Side-chain changes in a minibinder against bacterial topoisomerase II

The target was bacterial topoisomerase II, represented by a sequence that may cover only one domain. Its site comprised several strands and a loop, offering exposed backbone, histidines, acidic groups and some nonpolar surface.

Target sequence: MTNTLPTTPNPLAGHSVMQMLDVAMSAIIGDYDDTDLVPEWQWVKRMASHEHVGVKDDSAYEFTLNLAMELDVIPPALQPLLTAVQQAGVNYILFYND

Starting binder, 85 residues: GIYGVIKLNDTAEVDGVKIPIDILLKISKDEKEKIINVKATVNYKDLKGKKKYYEAKMKFPFTETLSQIIAMAKFLNVRMVKRNQ

Predicted structure:
Amino acid sequence: MTNTLPTTPNPLAGHSVMQMLDVAMSAIIGDYDDTDLVPEWQWVKRMASHEHVGVKDDSAYEFTLNLAMELDVIPPALQPLLTAVQQAGVNYILFYND
Amino acid sequence: GIYGVIKLNDTAEVDGVKIPIDILLKISKDEKEKIINVKATVNYKDLKGKKKYYEAKMKFPFTETLSQIIAMAKFLNVRMVKRNQ
């Protein structure tokens, strides 16, 4: 016989809780100059579900992957990170340009 | 569907100092690409009291609700203001 009544209210009940990791691309692949010449950036931009980019300056340049979506072939330099965050059950990874 | 203009107020906290942020979102749907385009205009006073603003383009998948778009847009722009201090 199981007790179906909750003993205390869970304040998170009925809410979606999502985990996001944010990371500088330079922390993963080292320093670079032009993001347009960085294959890892081109891959991330192509796969991203969310984009946040400054219009007149480079104050914002960040792209977010939804790890529940199918990703095409992952660049080798990003593979260890993507494996680790997937194994940790992280939902989103935001790459930013520092 | 999502469309229109939304005004939001938020706060970024940096080293115990609260920075009020005004966010204007202009939202449009691209039915062909199945994306939601958002143009964000963000106004605030930096830690030195100087008025600052920026504009950014944001893109969201069609699967997100207006509430999710608002929440994410607020989070990302508050994060950007904090990083620019």

The binder's fourth strand paired with the target through backbone hydrogen bonds, from binder E55, K57 and K59 to target V55, V53 and E51, respectively. The binder's helix lay across target M20, D22, H52 and E62. All structures and differences in binding described here were computed, and none was measured. Each variant was made from, and compared with, the best design so far, called the incumbent. Changes always refer to the binder.

F75W+M80R was predicted to bind more tightly. In the helix, tryptophan rested against target M20, which phenylalanine had only grazed. Arginine kept methionine's contacts with target H52 and A60 and formed salt bridges with target D58 and E62, although binder R83 lost its own bridge to E62. Fuller packing or better charge matching could have accounted for the gain, and both changes were carried forward.

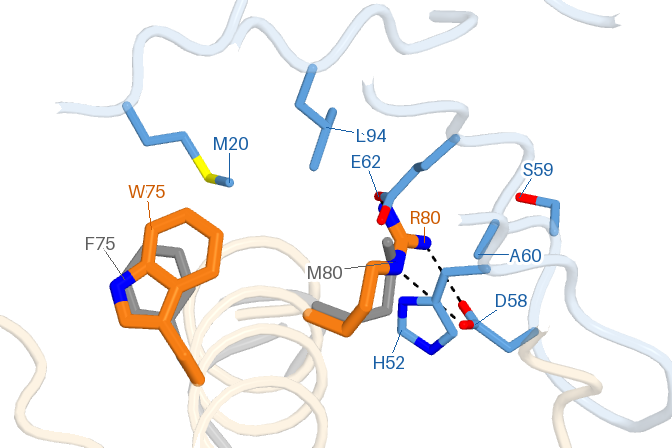
F75W+M80R beside target M20, H52, D58 and E62, with old side chains gray, new ones orange and target residues blue. Dashes in these pictures mark polar contacts in a single prediction; only those that persist from model to model count as bonds in the text.

M72F was predicted to bind more weakly. Methionine at this helix position had touched target M20, whereas phenylalanine met target H50, T64 and Y92. The binder shifted and its strand took different backbone partners, suggesting that the rigid ring did not fit the original arrangement.

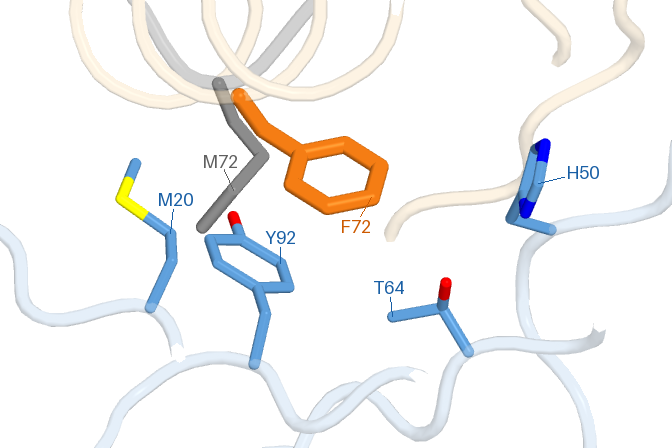
M72F among target M20, H50, T64 and Y92, with the old binder laid onto the new pose.

The strand change E55W was predicted to be severely damaging. Glutamate had lain against target K56 while its backbone bonded to target V55 and K56. The variant could not be placed reliably, perhaps because a bulky, uncharged ring was a poor substitute for an acid beside lysine.

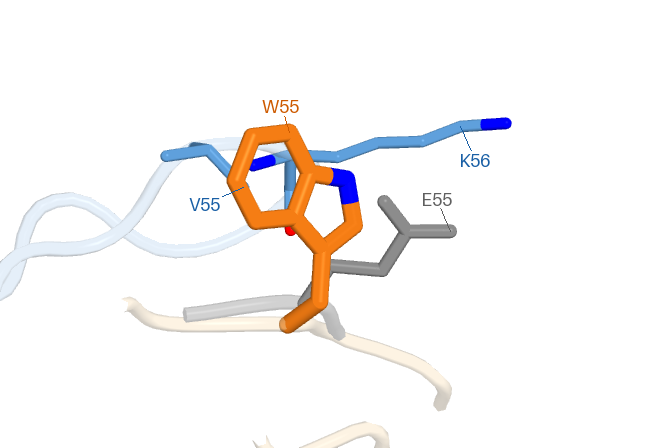
E55W near target V55 and K56, with the variant laid onto the earlier pose.

For K59S+P61Q+R79Y, much weaker binding was predicted, and no dependable arrangement emerged. Binder K59 had formed a salt bridge with target E51, binder P61 had touched target H50, and binder R79 had bridged target D22 and E62. Removing positive charges from an acidic site was a plausible cause, though no change was isolated.

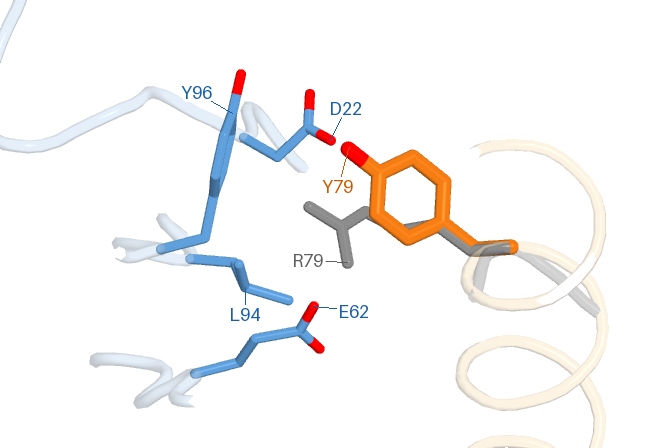
R79Y near target D22, E62, L94 and Y96, with the variant laid onto the earlier pose.

Y54S+A56F+R83K was predicted to bind much more tightly and became the incumbent. On the strand, alanine had scarcely reached the target, but phenylalanine covered target H52, V53, G54 and A60. Serine gave up tyrosine's packing against target D57 and D58, while lysine in the helix kept arginine's contact with target Y96. Burial of the new ring offered a likely explanation, but the gain belonged to the three changes together.

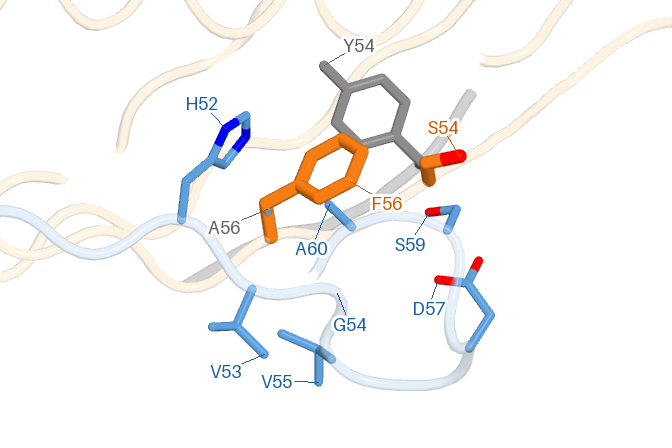
Y54S+A56F beside target H52, V53, G54, D57 and A60.

With E55K, predicted binding became far weaker. Glutamate had packed against target V55 and bonded to its backbone, whereas the lysine variant had no trustworthy placement. Reversing the charge may have introduced repulsion from nearby target K56.

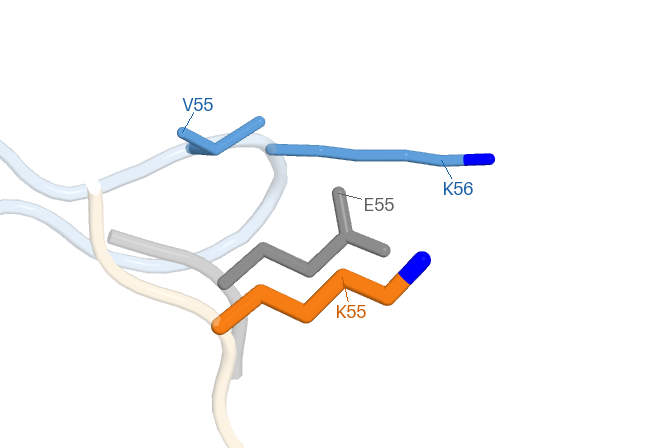
E55K beside target V55 and K56.

E64N+R79H+K83V was predicted to be highly damaging. Binder E64, in a loop, had hydrogen-bonded to target H50. In the helix, R79 had engaged target D22, E62 and L94, and K83 had touched target Y96. None of the shorter replacements held a stable contact and the binder moved, consistent with several anchors being lost at once.

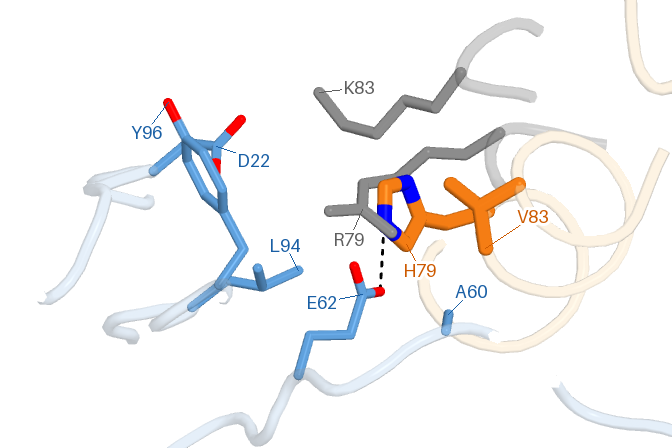
R79H+K83V near target D22, E62, L94 and Y96.

F56W was predicted to bind far more weakly. Tryptophan covered the same target residues as phenylalanine, but binder R80 lost its packing on target H52 and A60 and its hydrogen bond to the backbone of target S59. The larger ring may have crowded the arginine away from their shared surface.

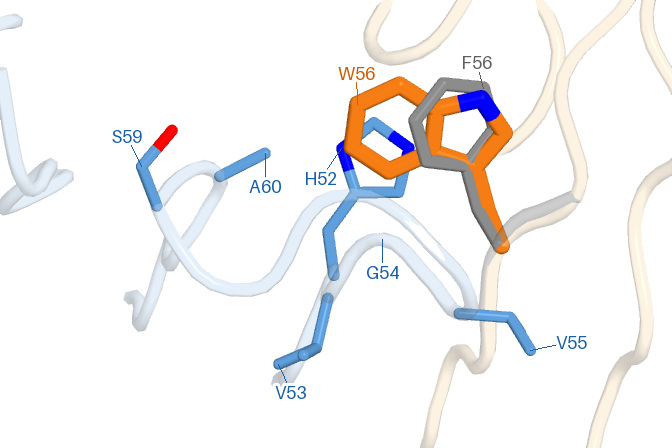
F56W beside target H52, V53, G54 and A60.

The prediction for M58H was weaker binding. Both side chains lay against target H52 from the strand, but in the variant binder R80 and N84 no longer bonded to the backbone of target S59. A flexible, nonpolar methionine may have suited the target histidine better than another polar ring did.

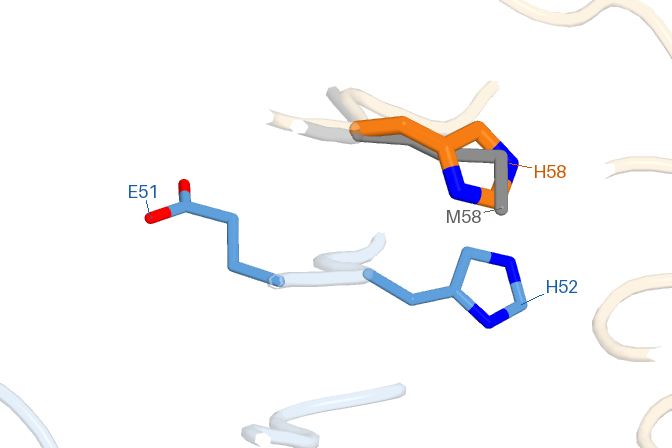
M58H beside target E51 and H52.

In the helix, N77Y was predicted to be very damaging. Asparagine had hydrogen-bonded to target H52, and tyrosine left the complex without a credible structure. Its much longer side chain probably could not supply that bond in the same space.

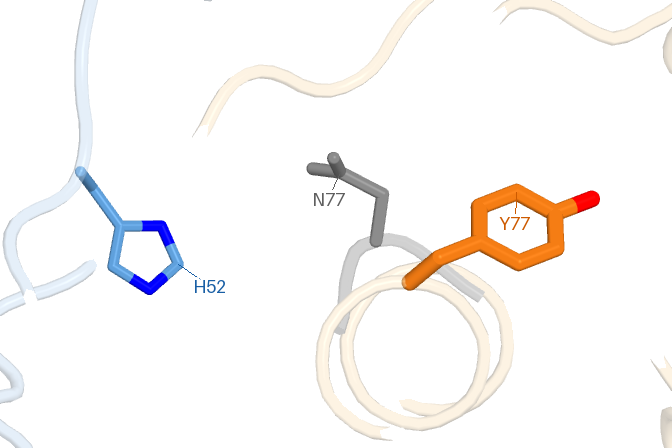
N77Y beside target H52.

F60D+R79V was predicted to bind much more weakly, with its position on the target unresolved. Aspartate replaced the strand's ring contact with target H50, and valine removed the charge that had paired with target D22 and E62. Either loss could have mattered, as could making the binder more negative opposite an acidic surface.

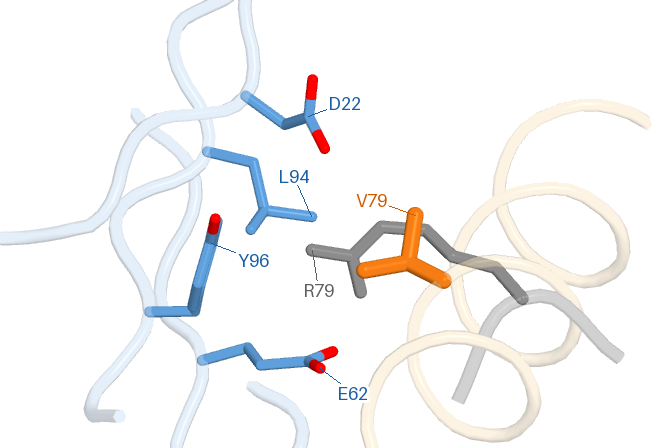
R79V near target D22, E62, L94 and Y96.

Far weaker binding was also predicted for M58N+K59N. The asparagines hydrogen-bonded to target H52 and E51, respectively, and the backbone pairing survived. However, the salt bridge to target E51 disappeared, along with the bonds to target S59. The new hydrogen bonds apparently did not repay the loss of charge and nonpolar surface.

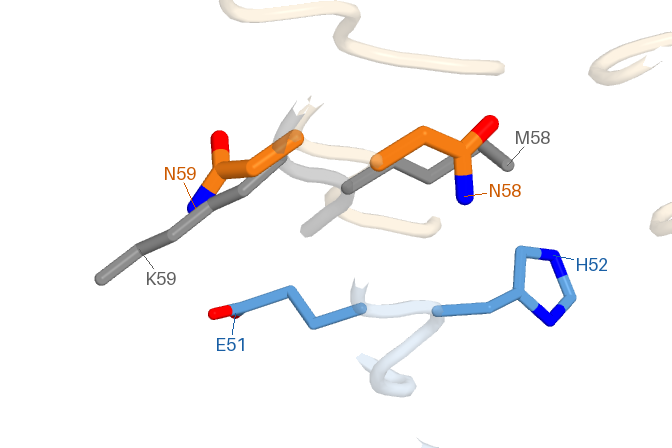
M58N+K59N beside target E51 and H52.

F56Y+R80K was predicted to be strongly damaging. Tyrosine retained phenylalanine's contacts, and lysine kept the salt bridge to target E62 but no longer touched target H52. Binder N84 also lost its bond to target S59. These modest differences did not readily explain so large an effect, though burying tyrosine's hydroxyl or losing arginine's flat end group might have contributed.

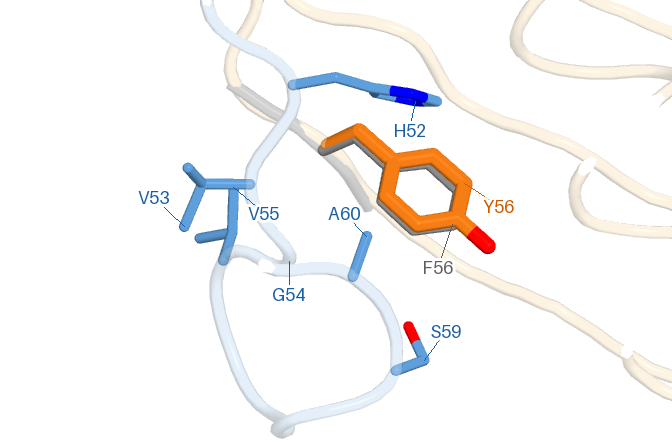
F56Y beside target H52, V53, G54 and A60.

F56I was predicted to be tolerated, with binding essentially unchanged, and the incumbent stayed. Isoleucine still covered target H52, V53 and G54, and touched target D58 in place of A60. A nonpolar side chain of suitable size thus seemed sufficient, even without a ring.

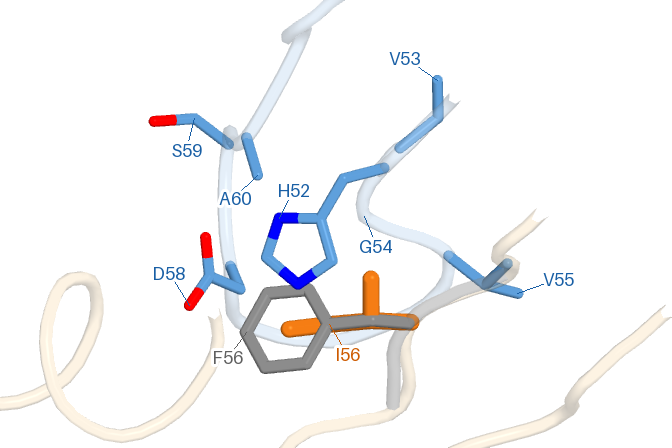
F56I among target H52, V53, G54, D58 and A60.

M58R+F60L+L76R was predicted to bind far more weakly and yielded no reliable complex. Binder M58 and F60 had rested on target H52 and H50, while binder L76 had only brushed target H52 and L94. Placing two long, charged side chains in partly buried positions may have been costly, but their effects could not be separated from the loss of the ring.

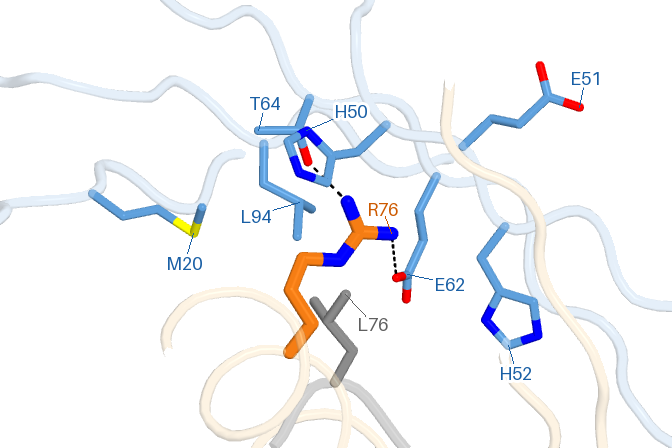
L76R among target H50, H52, E62 and L94.

For F56D, the predicted damage was severe, and the binder's placement became uncertain. Aspartate lacked the nonpolar bulk that had covered target H52, V53, G54 and A60, and its charge was probably unwelcome near the target's acidic loop.

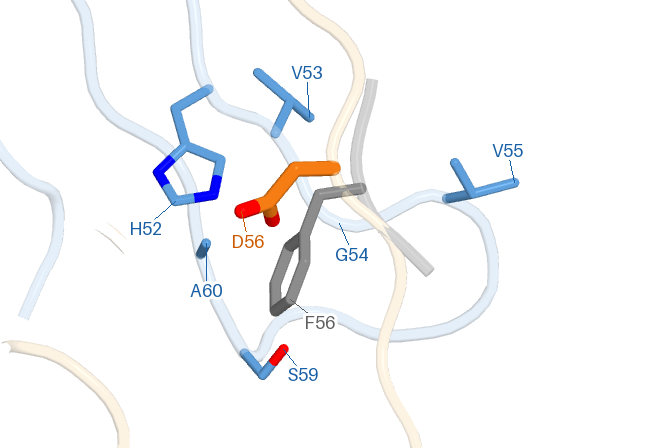
F56D near target H52, V53, G54 and A60, with the variant laid onto the earlier pose.

K83R was predicted to be advantageous, and this return to the starting residue entered the incumbent. Arginine, like lysine, lay against target Y96, perhaps fitting the ring better with its flat guanidinium group. Elsewhere, binder Y53 gained contact with target K56, and binder S54 and E55 bonded to the backbone of target D57 and K56, while the bonds to target S59 were lost. The result implied that the earlier three-change gain had come from Y54S, A56F or both.

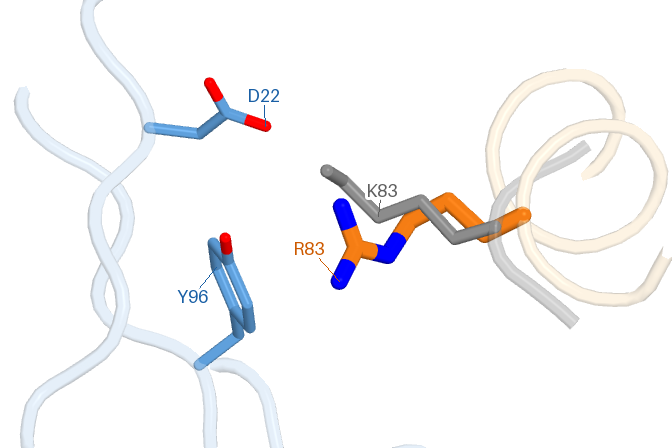
K83R beside target D22 and Y96.

Y53K+E55I+L76G was predicted to bind much more weakly, without a convincing bound structure. Binder Y53 and E55 had both touched target K56, so the variant added a positive charge and removed a negative one beside that lysine. Binder L76 had made little contact, but glycine may have loosened the helix. The individual contributions remained unknown.

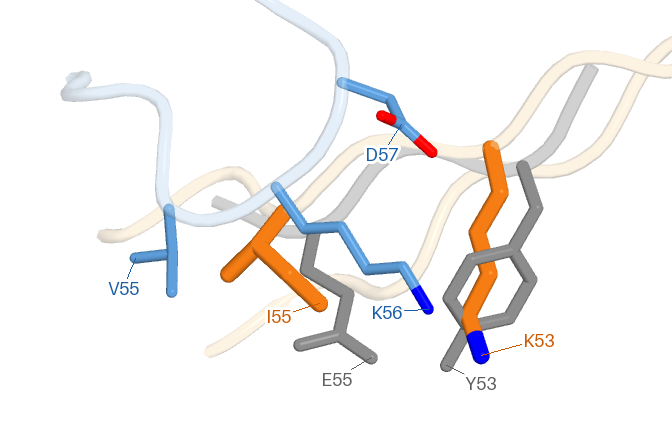
Y53K+E55I near target V55, K56 and D57, with the variant laid onto the earlier pose.

The best design overall carried Y54S+A56F+F75W+M80R and was predicted to bind far more tightly than the start, with a confidently modelled interface.

Final sequence: GIYGVIKLNDTAEVDGVKIPIDILLKISKDEKEKIINVKATVNYKDLKGKKKYSEFKMKFPFTETLSQIIAMAKWLNVRRVKRNQ

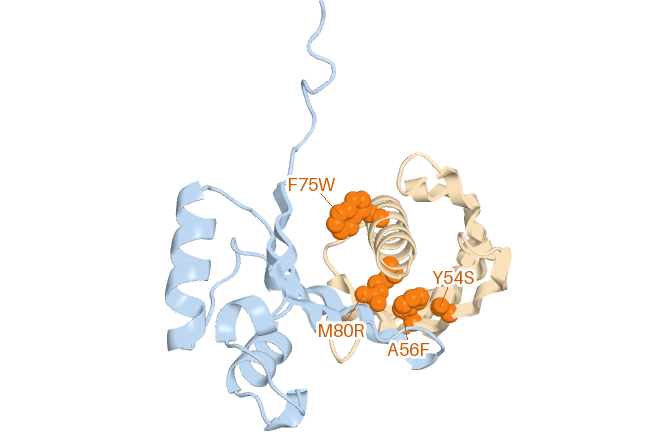
The whole final complex, with the target pale blue, the binder pale orange and side chains that differ from the start as orange spheres.

The predictions favored a binder strand paired with the target backbone between E51 and K56. Binder position 56 was best served by phenylalanine or isoleucine over target H52, V53 and G54, position 55 by glutamate beside target K56, and position 58 by methionine against target H52. Evidence for keeping binder K59 opposite target E51, and binder F60, P61 and E64 around target H50, came only from combined changes.

On the binder's helix, the predictions favored M72 against target M20, N77 bonded to target H52, and R83 against target Y96. Combined changes also supported binder W75 on target M20, and arginines at binder positions 79 and 80 facing target D22, D58 and E62. The changes to avoid, on these predictions, were tryptophan or aspartate at binder position 56, aromatic rings at 72 or 77, polar replacements at 58, loss of the glutamate at 55, and removal of the positive charges that met the target's acids.